# Tuning an antibody against an Rrf2 family regulator

A glutamine in a loop just past the end of a helix anchors this site, where the antibody's heavy chain meets it with hydrogen bonds and close packing. The target is an Rrf2 family transcriptional regulator from an unclassified Sulfurovum. Every structure here comes from a model, and every binding effect is a prediction from those structures, with nothing measured.

Target sequence: MIINKTQIYAIRVLELLAQHKETPISAKTISQTLDIPYKYLTRVMTKLSLCQLIDSYRGKEGGFVIAKSPLEIQLQDIVDIFSNESPHQCICADGSMCGQNGKCILHDRWQNSKESIHQSFLNTTIGELST

Starting antibody Fv: VH: DVQLQESGPSLVKPSQTLSLTCSVTGDSRGLRILSWIRKFPGNRLEYMGYVRRSGDTNYNPSLKSRISITRDTSKNQYYLDLNSVTTEDTATYYCANLAYGYWGQGTLVTVSA VL: DIVLTQSPATLSVTPGNSVSLSCRASQSIENDLHWYQQKSHESPRLLIKFATRLASGIPSRFSGSGSGTDFTLSINSVETEDFGMYFCQQFEDDPFTFGGGTKLEIK

Backbone model:
Amino acid sequence: MIINKTQIYAIRVLELLAQHKETPISAKTISQTLDIPYKYLTRVMTKLSLCQLIDSYRGKEGGFVIAKSPLEIQLQDIVDIFSNESPHQCICADGSMCGQNGKCILHDRWQNSKESIHQSFLNTTIGELST
Amino acid sequence: DVQLQESGPSLVKPSQTLSLTCSVTGDSRGLRILSWIRKFPGNRLEYMGYVRRSGDTNYNPSLKSRISITRDTSKNQYYLDLNSVTTEDTATYYCANLAYGYWGQGTLVTVSA
Amino acid sequence: DIVLTQSPATLSVTPGNSVSLSCRASQSIENDLHWYQQKSHESPRLLIKFATRLASGIPSRFSGSGSGTDFTLSINSVETEDFGMYFCQQFEDDPFTFGGGTKLEIK
Repeated sequence: MIINKTQIYAIRVLELLAQHKETPISAKTISQTLDIPYKYLTRVMTKLSLCQLIDSYRGKEGGFVIAKSPLEIQLQDIVDIFSNESPHQCICADGSMCGQNGKCILHDRWQNSKESIHQSFLNTTIGELST
Repeated sequence: DVQLQESGPSLVKPSQTLSLTCSVTGDSRGLRILSWIRKFPGNRLEYMGYVRRSGDTNYNPSLKSRISITRDTSKNQYYLDLNSVTTEDTATYYCANLAYGYWGQGTLVTVSA
Repeated sequence: DIVLTQSPATLSVTPGNSVSLSCRASQSIENDLHWYQQKSHESPRLLIKFATRLASGIPSRFSGSGSGTDFTLSINSVETEDFGMYFCQQFEDDPFTFGGGTKLEIK
């Protein structure tokens, strides 16, 4: 699957925060609004914060805001943050044809397919989703 | 582009406070987190802590109450204070933005009587 | 603290050959691992983000793989400019920690 559960949660969080612009939203409110388990949400948000996509504010009027222009956050960025898959990973199961001299017979088609998905889908920005 | 540069004394006596400054130049508007890392003799790297643009900090528990990381937004400067130093605090100190991979050139601080 | 164990401590290689460097975490860190290169008298240089993502401006002969506890940095066709220290770093749990490093040297 190209987009996993964690990546979907991260996209939904960023979309929600983009809609609220500079108004902080608490983690409890985000968890309730998006129906994401609170503990799971806080792990996702910690990683987004370390990647500087969101900021946190303390206090009773605190919460989280988007930290980067939503038009500058591509879905590819979120996929990469929460992915185990190498962009150069060989698709052939046996690996015998991978590399410079023994390329997998599917390698070029797979690379072209990945680029096509990027151009048609993964270059979509959070800002485009939030309109 | 963002540039980071450490400055401060190269020699500090035991029991004193080590104070370093990280100066940020270039387009710093996207720099939300500033970290301090040190490299000991023998190439061991230690994460010391960070400060967010909001002023919130995260410190390595091994440095507990000895460490303070602060910022001055008007000067685009970040500060490291490490109290009660010993010779074991001799290291090269770096400021860095780990999310984007920006590092200062590092400054060697020797703690010696 | 999460301990990152890098092996081997030193790896001697003739330029043009390929190598793999290992980083093993004491507990699962998912993909929260970065790889750095540090040459003598230089600052660390970010090579690989999140275990597998090539950092901006890094040559494609570098690649990262693994997740959970076992991670590998691979260098295809080592060049003379690649010699130096390589460190892994985890971001999964506080405090963030670094591996002890692998020295890549000319054979």

Numbering runs sequentially along each chain, without an antibody scheme. Antibody residues are marked heavy or light, and all others, including that glutamine, Gln52, belong to the target. Each step mutates the parent sequence, the best design so far, and is judged against it.

## Light Phe50Trp

Q: Light Phe50, in CDR-L2, rests against Lys47, Cys51 and Ile81. Should we expect tryptophan to boost binding?

A: No, expect a decline. The model finds no reliable pose, perhaps because the larger ring does not fit. We keep phenylalanine.

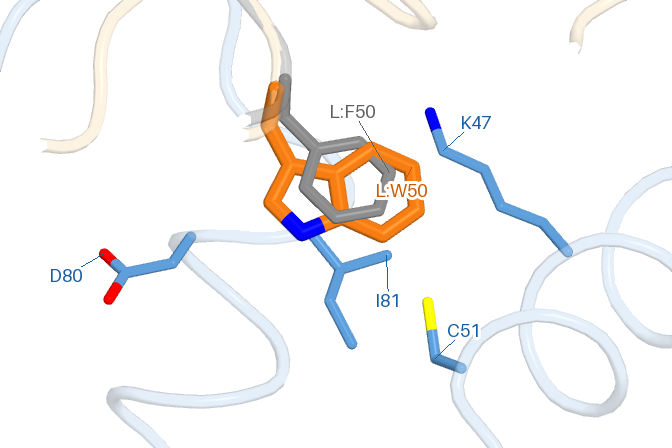
Light Phe50Trp beside Lys47, Cys51, Asp80 and Ile81, with the old side chain gray, the new one orange and target residues blue. In every panel, a dashed line is a polar contact in that particular model; the text counts only contacts that most of the models share.

## Heavy Arg29Ser, heavy Arg32Phe, light Glu92His

Q: In CDR-H1, heavy Arg29 has no lasting contact, while heavy Arg32 touches Gln52 and Ala67 and forms a salt bridge with Asp55. Light Glu92, in CDR-L3, pairs with Arg43. With all three mutations, which way would binding move?

A: Upward, the model predicts, and this becomes the parent sequence. Heavy Phe32 keeps the backbone hydrogen bond to Gln52 and lies against Gln52, Asp55 and Ala67. Light His92 only grazes Arg43, and heavy Ser29 stays clear. Both salt bridges seem dispensable, though no single mutation can claim the gain.

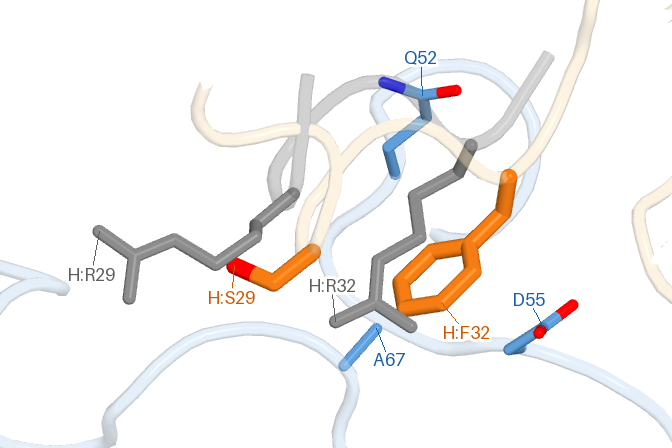
Heavy Arg32Phe and Arg29Ser, with Gln52, Asp55 and Ala67.

## Heavy Phe32Glu

Q: What happens if glutamate replaces that ring lying against Gln52, Asp55 and Ala67?

A: Predicted binding improves, and we carry it forward. Heavy Glu32 hydrogen-bonds to Ser49 and Ser56. The pose shifts, with heavy Arg52 reaching Thr46 and several backbone bonds to Gln52 lost. The new polar contacts apparently outweigh the like charge of nearby Asp55.

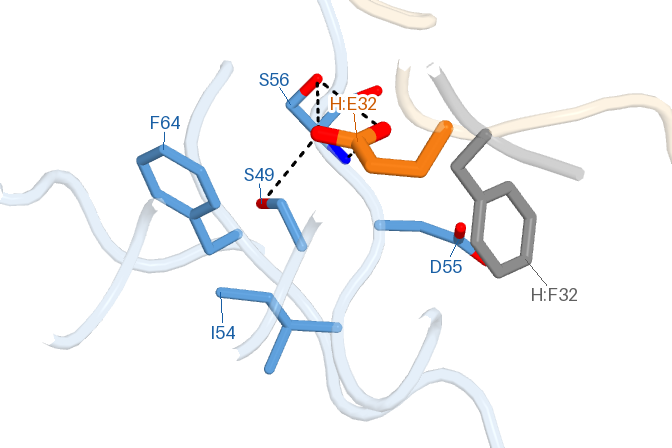
Heavy Phe32Glu with Ser49, Asp55 and Ser56, the old binder laid onto the new pose.

## Heavy Ala99Pro, light Thr52Val, light Arg53Lys

Q: Heavy Ala99, in CDR-H3, touches Leu50. In CDR-L2, light Thr52 touches Ser86, while light Arg53 pairs with Asp80 and reaches Ser83 and Pro87. How would these mutations shift binding?

A: Hardly at all, by prediction, so the parent sequence stands. Proline still meets Leu50, valine covers Glu85 and Ser86, and lysine holds only Asp80. Preserving the main contacts may be enough.

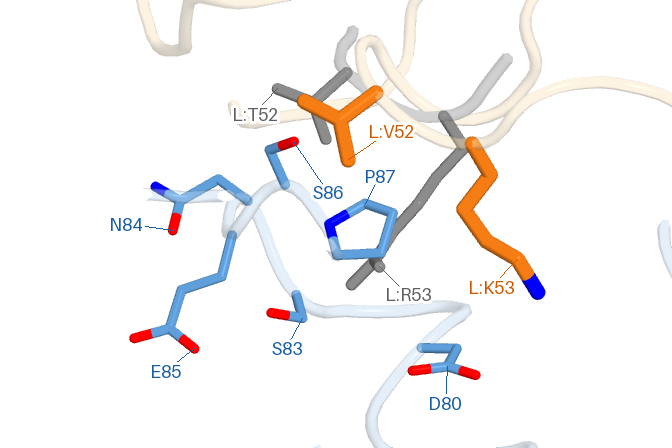
Light Arg53Lys and Thr52Val, with Asp80, Ser83, Glu85, Ser86 and Pro87.

## Heavy Tyr50Ser

Q: Heavy Tyr50, in CDR-H2, just brushes Thr46. Does the serine variant hold on more tightly?

A: Seemingly not; its modelled grip loosens, and we drop it. Serine makes no lasting contact. So faint a lost touch explains little, and the ring may instead support neighbouring loops.

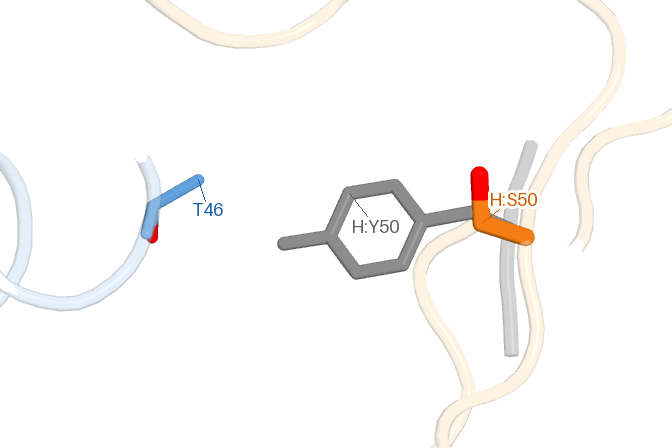
Heavy Tyr50Ser near Thr46.

## Heavy Ser54Thr

Q: Heavy Ser54, in CDR-H2, nestles against Ser56, Tyr57 and Arg58, bonding to Ser56 through backbone and side chain. Should we expect a boost from threonine?

A: No, expect a steep decline, so serine stays. Threonine gains a backbone bond to Arg58 but loses the bonds to Ser56, and CDR-H1 loses its packing on Ser49. In this pose, an extra methyl group probably crowds a close fit.

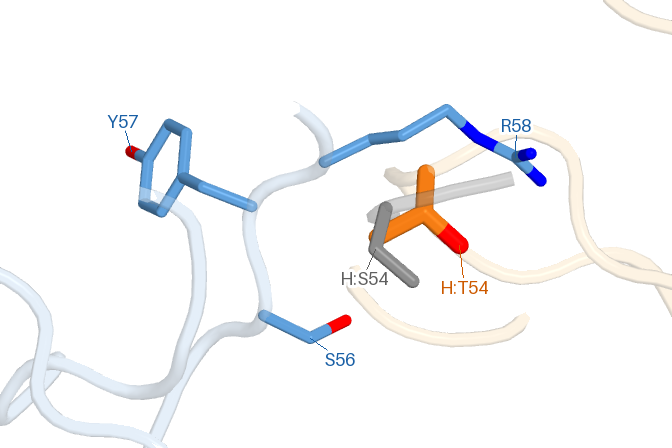
Heavy Ser54Thr with Ser56, Tyr57 and Arg58.

## Heavy Ala99Val

Q: Heavy Ala99 sits against Leu50. With valine there, which way would binding move?

A: Probably nowhere; the prediction stays flat and we keep alanine. Valine adds contact with Cys51, while light Arg53 loses Pro87. The position seems to tolerate compact nonpolar side chains without rewarding bulk.

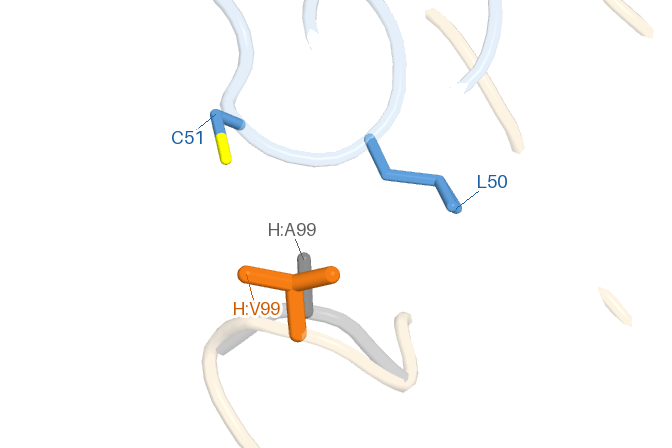
Heavy Ala99Val with Leu50 and Cys51.

## Light Phe91Tyr

Q: Light Phe91, in CDR-L3, leans on Lys47 and Leu50. What happens with tyrosine?

A: Predicted binding is roughly unchanged, and the parent sequence stays. The ring keeps both partners, and its hydroxyl finds no bond to the target. Small gains elsewhere, at Cys51 and Glu85, bring no evident benefit.

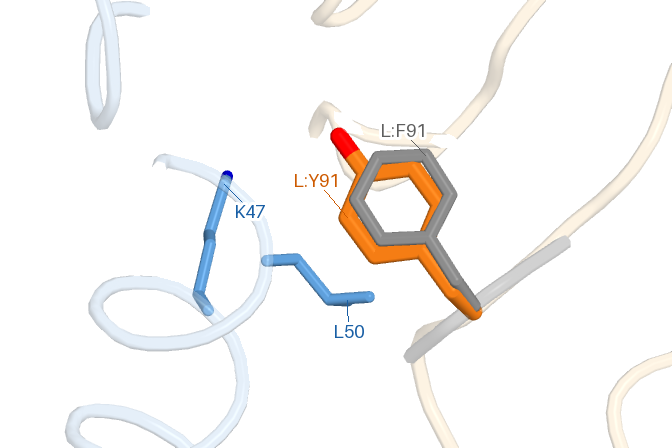
Light Phe91Tyr with Lys47 and Leu50.

## Heavy Ser54Glu, heavy Tyr100Ser, light Asp93Trp

Q: Heavy Ser54 bonds to Ser56. Heavy Tyr100, in CDR-H3, bonds to the Cys51 backbone and packs against Gln52. Light Asp93, in CDR-L3, has no regular partner. How would these mutations shift binding?

A: It is predicted to weaken sharply, and we discard them. No dependable pose emerges. Crowding at heavy position 54 and losing the tyrosine are both plausible causes, but we cannot separate the three changes.

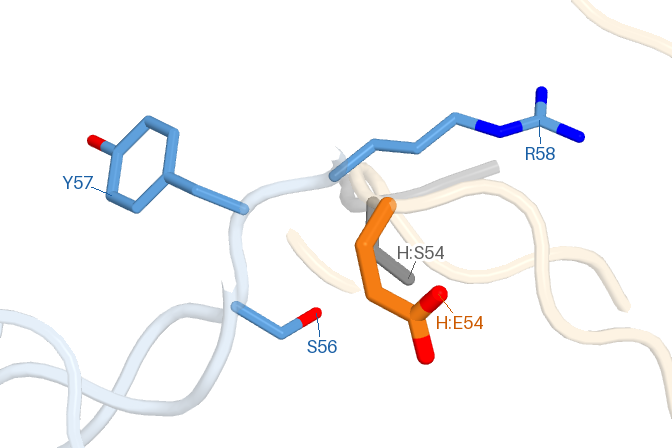
Heavy Ser54Glu with Ser56, Tyr57 and Arg58.

## Heavy Glu32Leu, heavy Tyr50Phe, light Phe96Leu

Q: Heavy Glu32 bonds to Ser49 and Ser56, heavy Tyr50 skims Thr46, and light Phe96, in CDR-L3, touches Leu50. Does the triple variant hold on more tightly?

A: Seemingly not; its predicted grip is far looser, and it is set aside. The model cannot place it confidently. Leucine cannot make glutamate's side-chain bonds, but the other mutations could also contribute.

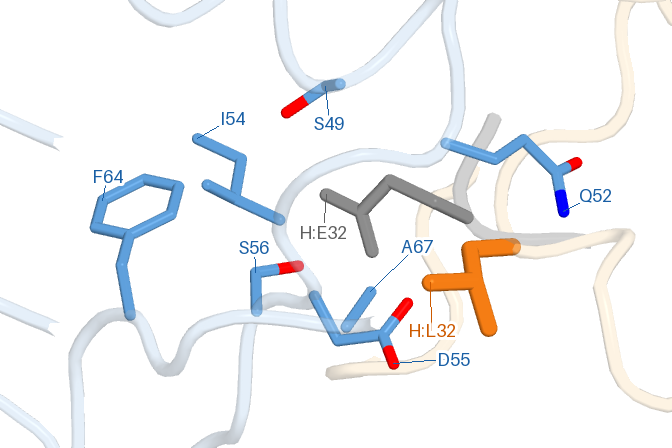
Heavy Glu32Leu with Ser49, Asp55 and Ser56, the variant laid onto the earlier design's pose.

## Light Asp94Glu

Q: Light Asp94, in CDR-L3, makes no steady contact. Should we expect glutamate to boost binding?

A: Yes, a boost is predicted, and it joins the parent sequence. The longer side chain just reaches Thr46. Extra reach may help, though such a slight contact hardly explains the gain.

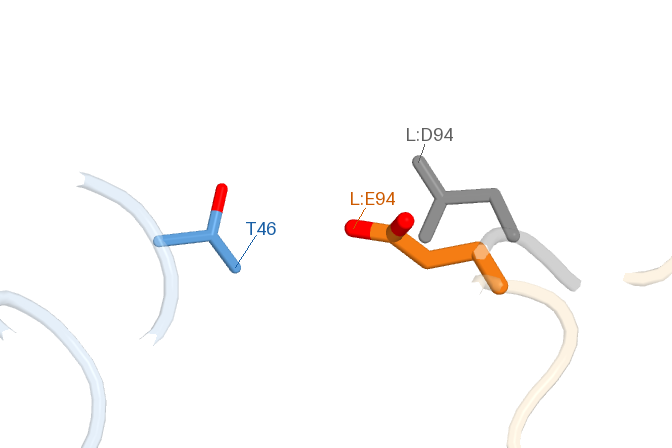
Light Asp94Glu near Thr46.

## Heavy Glu32Phe, light Arg53Lys, light Ala55Val

Q: Heavy Glu32 bonds to Ser49, Gln52 and Ser56. Light Arg53 meets Asp80 and Pro87, while light Ala55, also in CDR-L2, is out of contact. Which way would these mutations move binding?

A: Far downward, the model predicts, so none is kept. Phenylalanine only grazes Gln52, lysine retains Asp80, and valine touches nothing. Other heavy residues gain contact with Gln52, but heavy position 32 gives up its serine bonds without finding good packing, which may contribute.

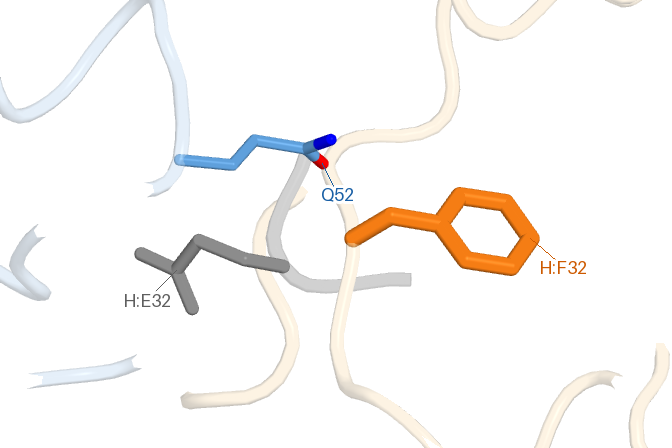
Heavy Glu32Phe near Gln52, the old binder laid onto the new pose.

## Light Arg53Lys

Q: Light Arg53 pairs with Asp80 and touches Pro87. What happens with lysine alone?

A: Little changes in the prediction, and arginine stays. Lysine loses Pro87 but keeps the salt bridge, suggesting that either positive side chain serves. This mutation alone therefore does not explain the previous step's drop.

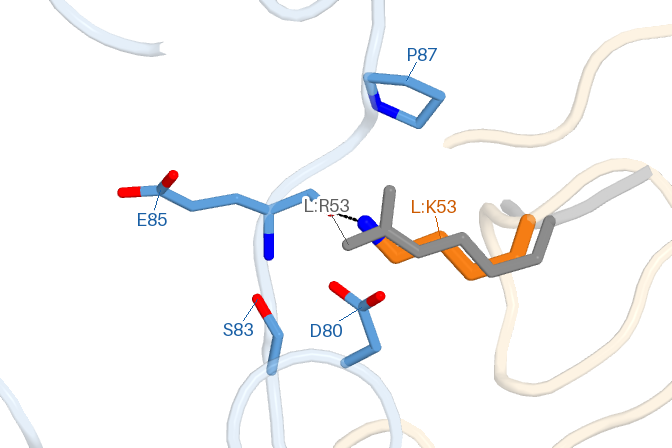
Light Arg53Lys with Asp80, Ser83, Glu85 and Pro87.

## Heavy Glu32Phe, heavy Leu34Trp, light Pro95Arg

Q: Heavy Glu32 still bonds to Ser49, Gln52 and Ser56. Heavy Leu34, in CDR-H1, and light Pro95, in CDR-L3, have no lasting target contact. How would these mutations shift binding?

A: It is predicted to strengthen, giving a new parent sequence. Heavy Phe32 now lies against Gln52, Asp55 and Ala67, heavy Ile33 engages Gln52, and heavy Asp56 pairs with Arg58. Neither the tryptophan nor the new arginine steadily touches the target, so they may act by shaping loops. Phenylalanine's value seems to depend on its company.

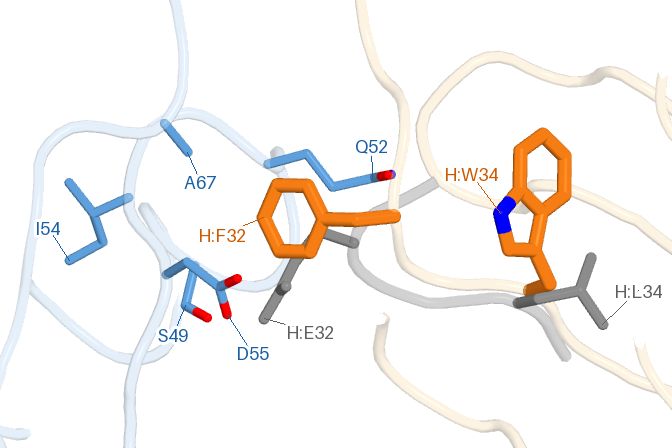
Heavy Glu32Phe and Leu34Trp with Ser49, Gln52, Asp55 and Ala67, the old binder laid onto the new pose.

## Heavy Ile33Val, heavy Ser54Tyr, heavy Asp56Gln

Q: Heavy Ile33 contacts Leu50 and Gln52. In CDR-H2, heavy Ser54 now only brushes Ser56, and heavy Asp56 pairs with Arg58. Does this variant hold on more tightly?

A: Seemingly not; the computed grip loosens, and we pass it over. Valine loses Leu50, and glutamine reduces the salt bridge to a hydrogen bond. Tyrosine's new bond and packing with Tyr57 apparently do not compensate, though blame cannot be assigned singly.

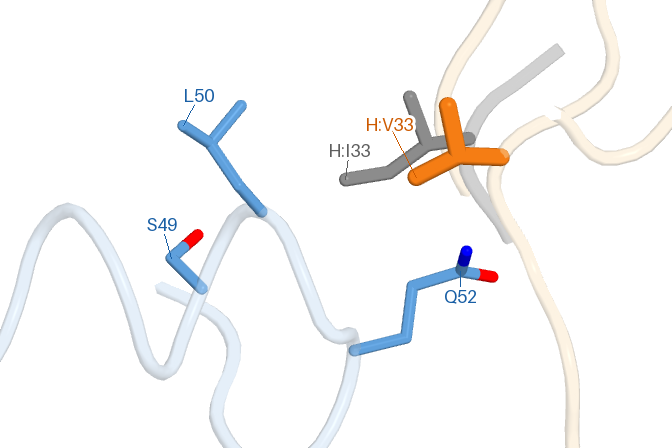
Heavy Ile33Val with Ser49, Leu50 and Gln52.

## Heavy Tyr100Trp

Q: Heavy Tyr100 bonds to the Cys51 backbone and rests on Gln52. Should we expect a boost from tryptophan?

A: No, expect a decline; tyrosine stays. Tryptophan keeps the bond but loses Gln52, and light Glu94 slips off Thr46 and Leu50. The larger ring may seat the antibody less well.

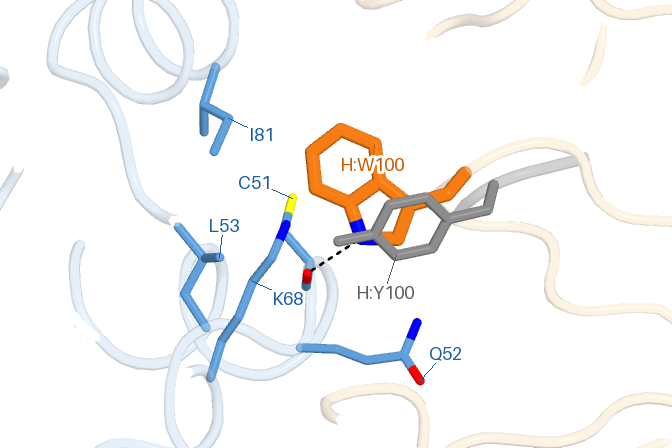
Heavy Tyr100Trp with Cys51, Gln52 and Lys68.

## Heavy Tyr100Lys, light Phe50Ile, light Phe96Trp

Q: Heavy Tyr100 holds Cys51 and Gln52. Light Phe50 covers Lys47, Cys51, Asp80 and Ile81, and light Phe96 grazes Leu50. Which way would these mutations move binding?

A: Steeply downward, by prediction, and they are not kept. Lysine loses both partners and lands near the like-charged Lys68, while isoleucine retains only Asp80. Tryptophan does pack on Leu50, but probably cannot offset the loss of two well-seated rings.

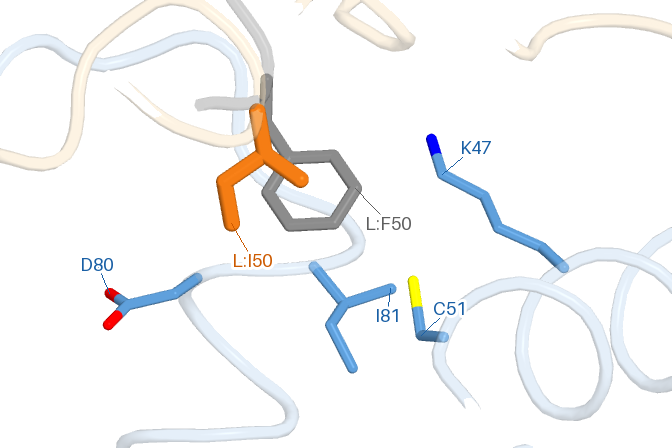
Light Phe50Ile with Lys47, Cys51, Asp80 and Ile81.

## What the target wants

The best design carries heavy Arg29Ser, Arg32Phe and Leu34Trp with light Glu92His, Asp94Glu and Pro95Arg. It is predicted to bind far better than the start, with a confidently modelled interface.

Final sequence: VH: DVQLQESGPSLVKPSQTLSLTCSVTGDSSGLFIWSWIRKFPGNRLEYMGYVRRSGDTNYNPSLKSRISITRDTSKNQYYLDLNSVTTEDTATYYCANLAYGYWGQGTLVTVSA VL: DIVLTQSPATLSVTPGNSVSLSCRASQSIENDLHWYQQKSHESPRLLIKFATRLASGIPSRFSGSGSGTDFTLSINSVETEDFGMYFCQQFHDERFTFGGGTKLEIK

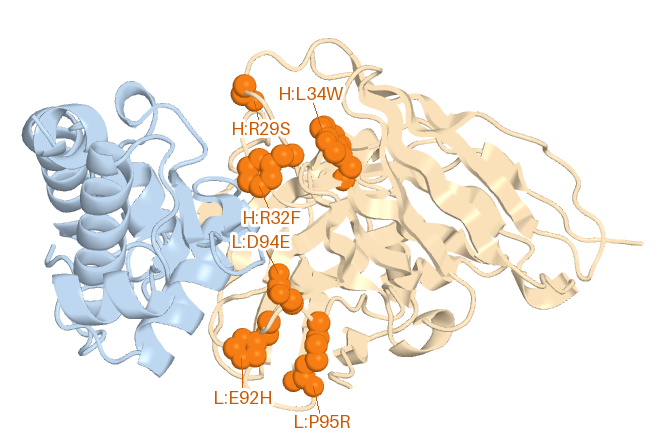
The final complex, target pale blue and binder pale orange, with side chains that differ from the start as orange spheres.

The predictions favor surrounding Gln52 with packing and hydrogen bonds from heavy Phe32, Ile33, Asn97 and Tyr100. Heavy position 32 can also take glutamate in a shifted pose, so judge it together with the surrounding sequence. They favor phenylalanine at light 50 over Cys51 and Ile81, and glutamate at light 94 against Thr46 and Leu50.

Complementary charges complete the modelled interface. Light Glu30, light Asp32 and heavy Asp56 face Arg43, Lys47 and Arg58, while heavy Arg53 meets Asp55 and arginine or lysine at light 53 meets Asp80.

The predictions discourage tryptophan at light 50 or heavy 100, shrinking heavy Tyr50 to serine, and enlarging heavy Ser54, most clearly when it sits tight against Ser56. Extra contacts alone, as at heavy 99, bring no predicted gain.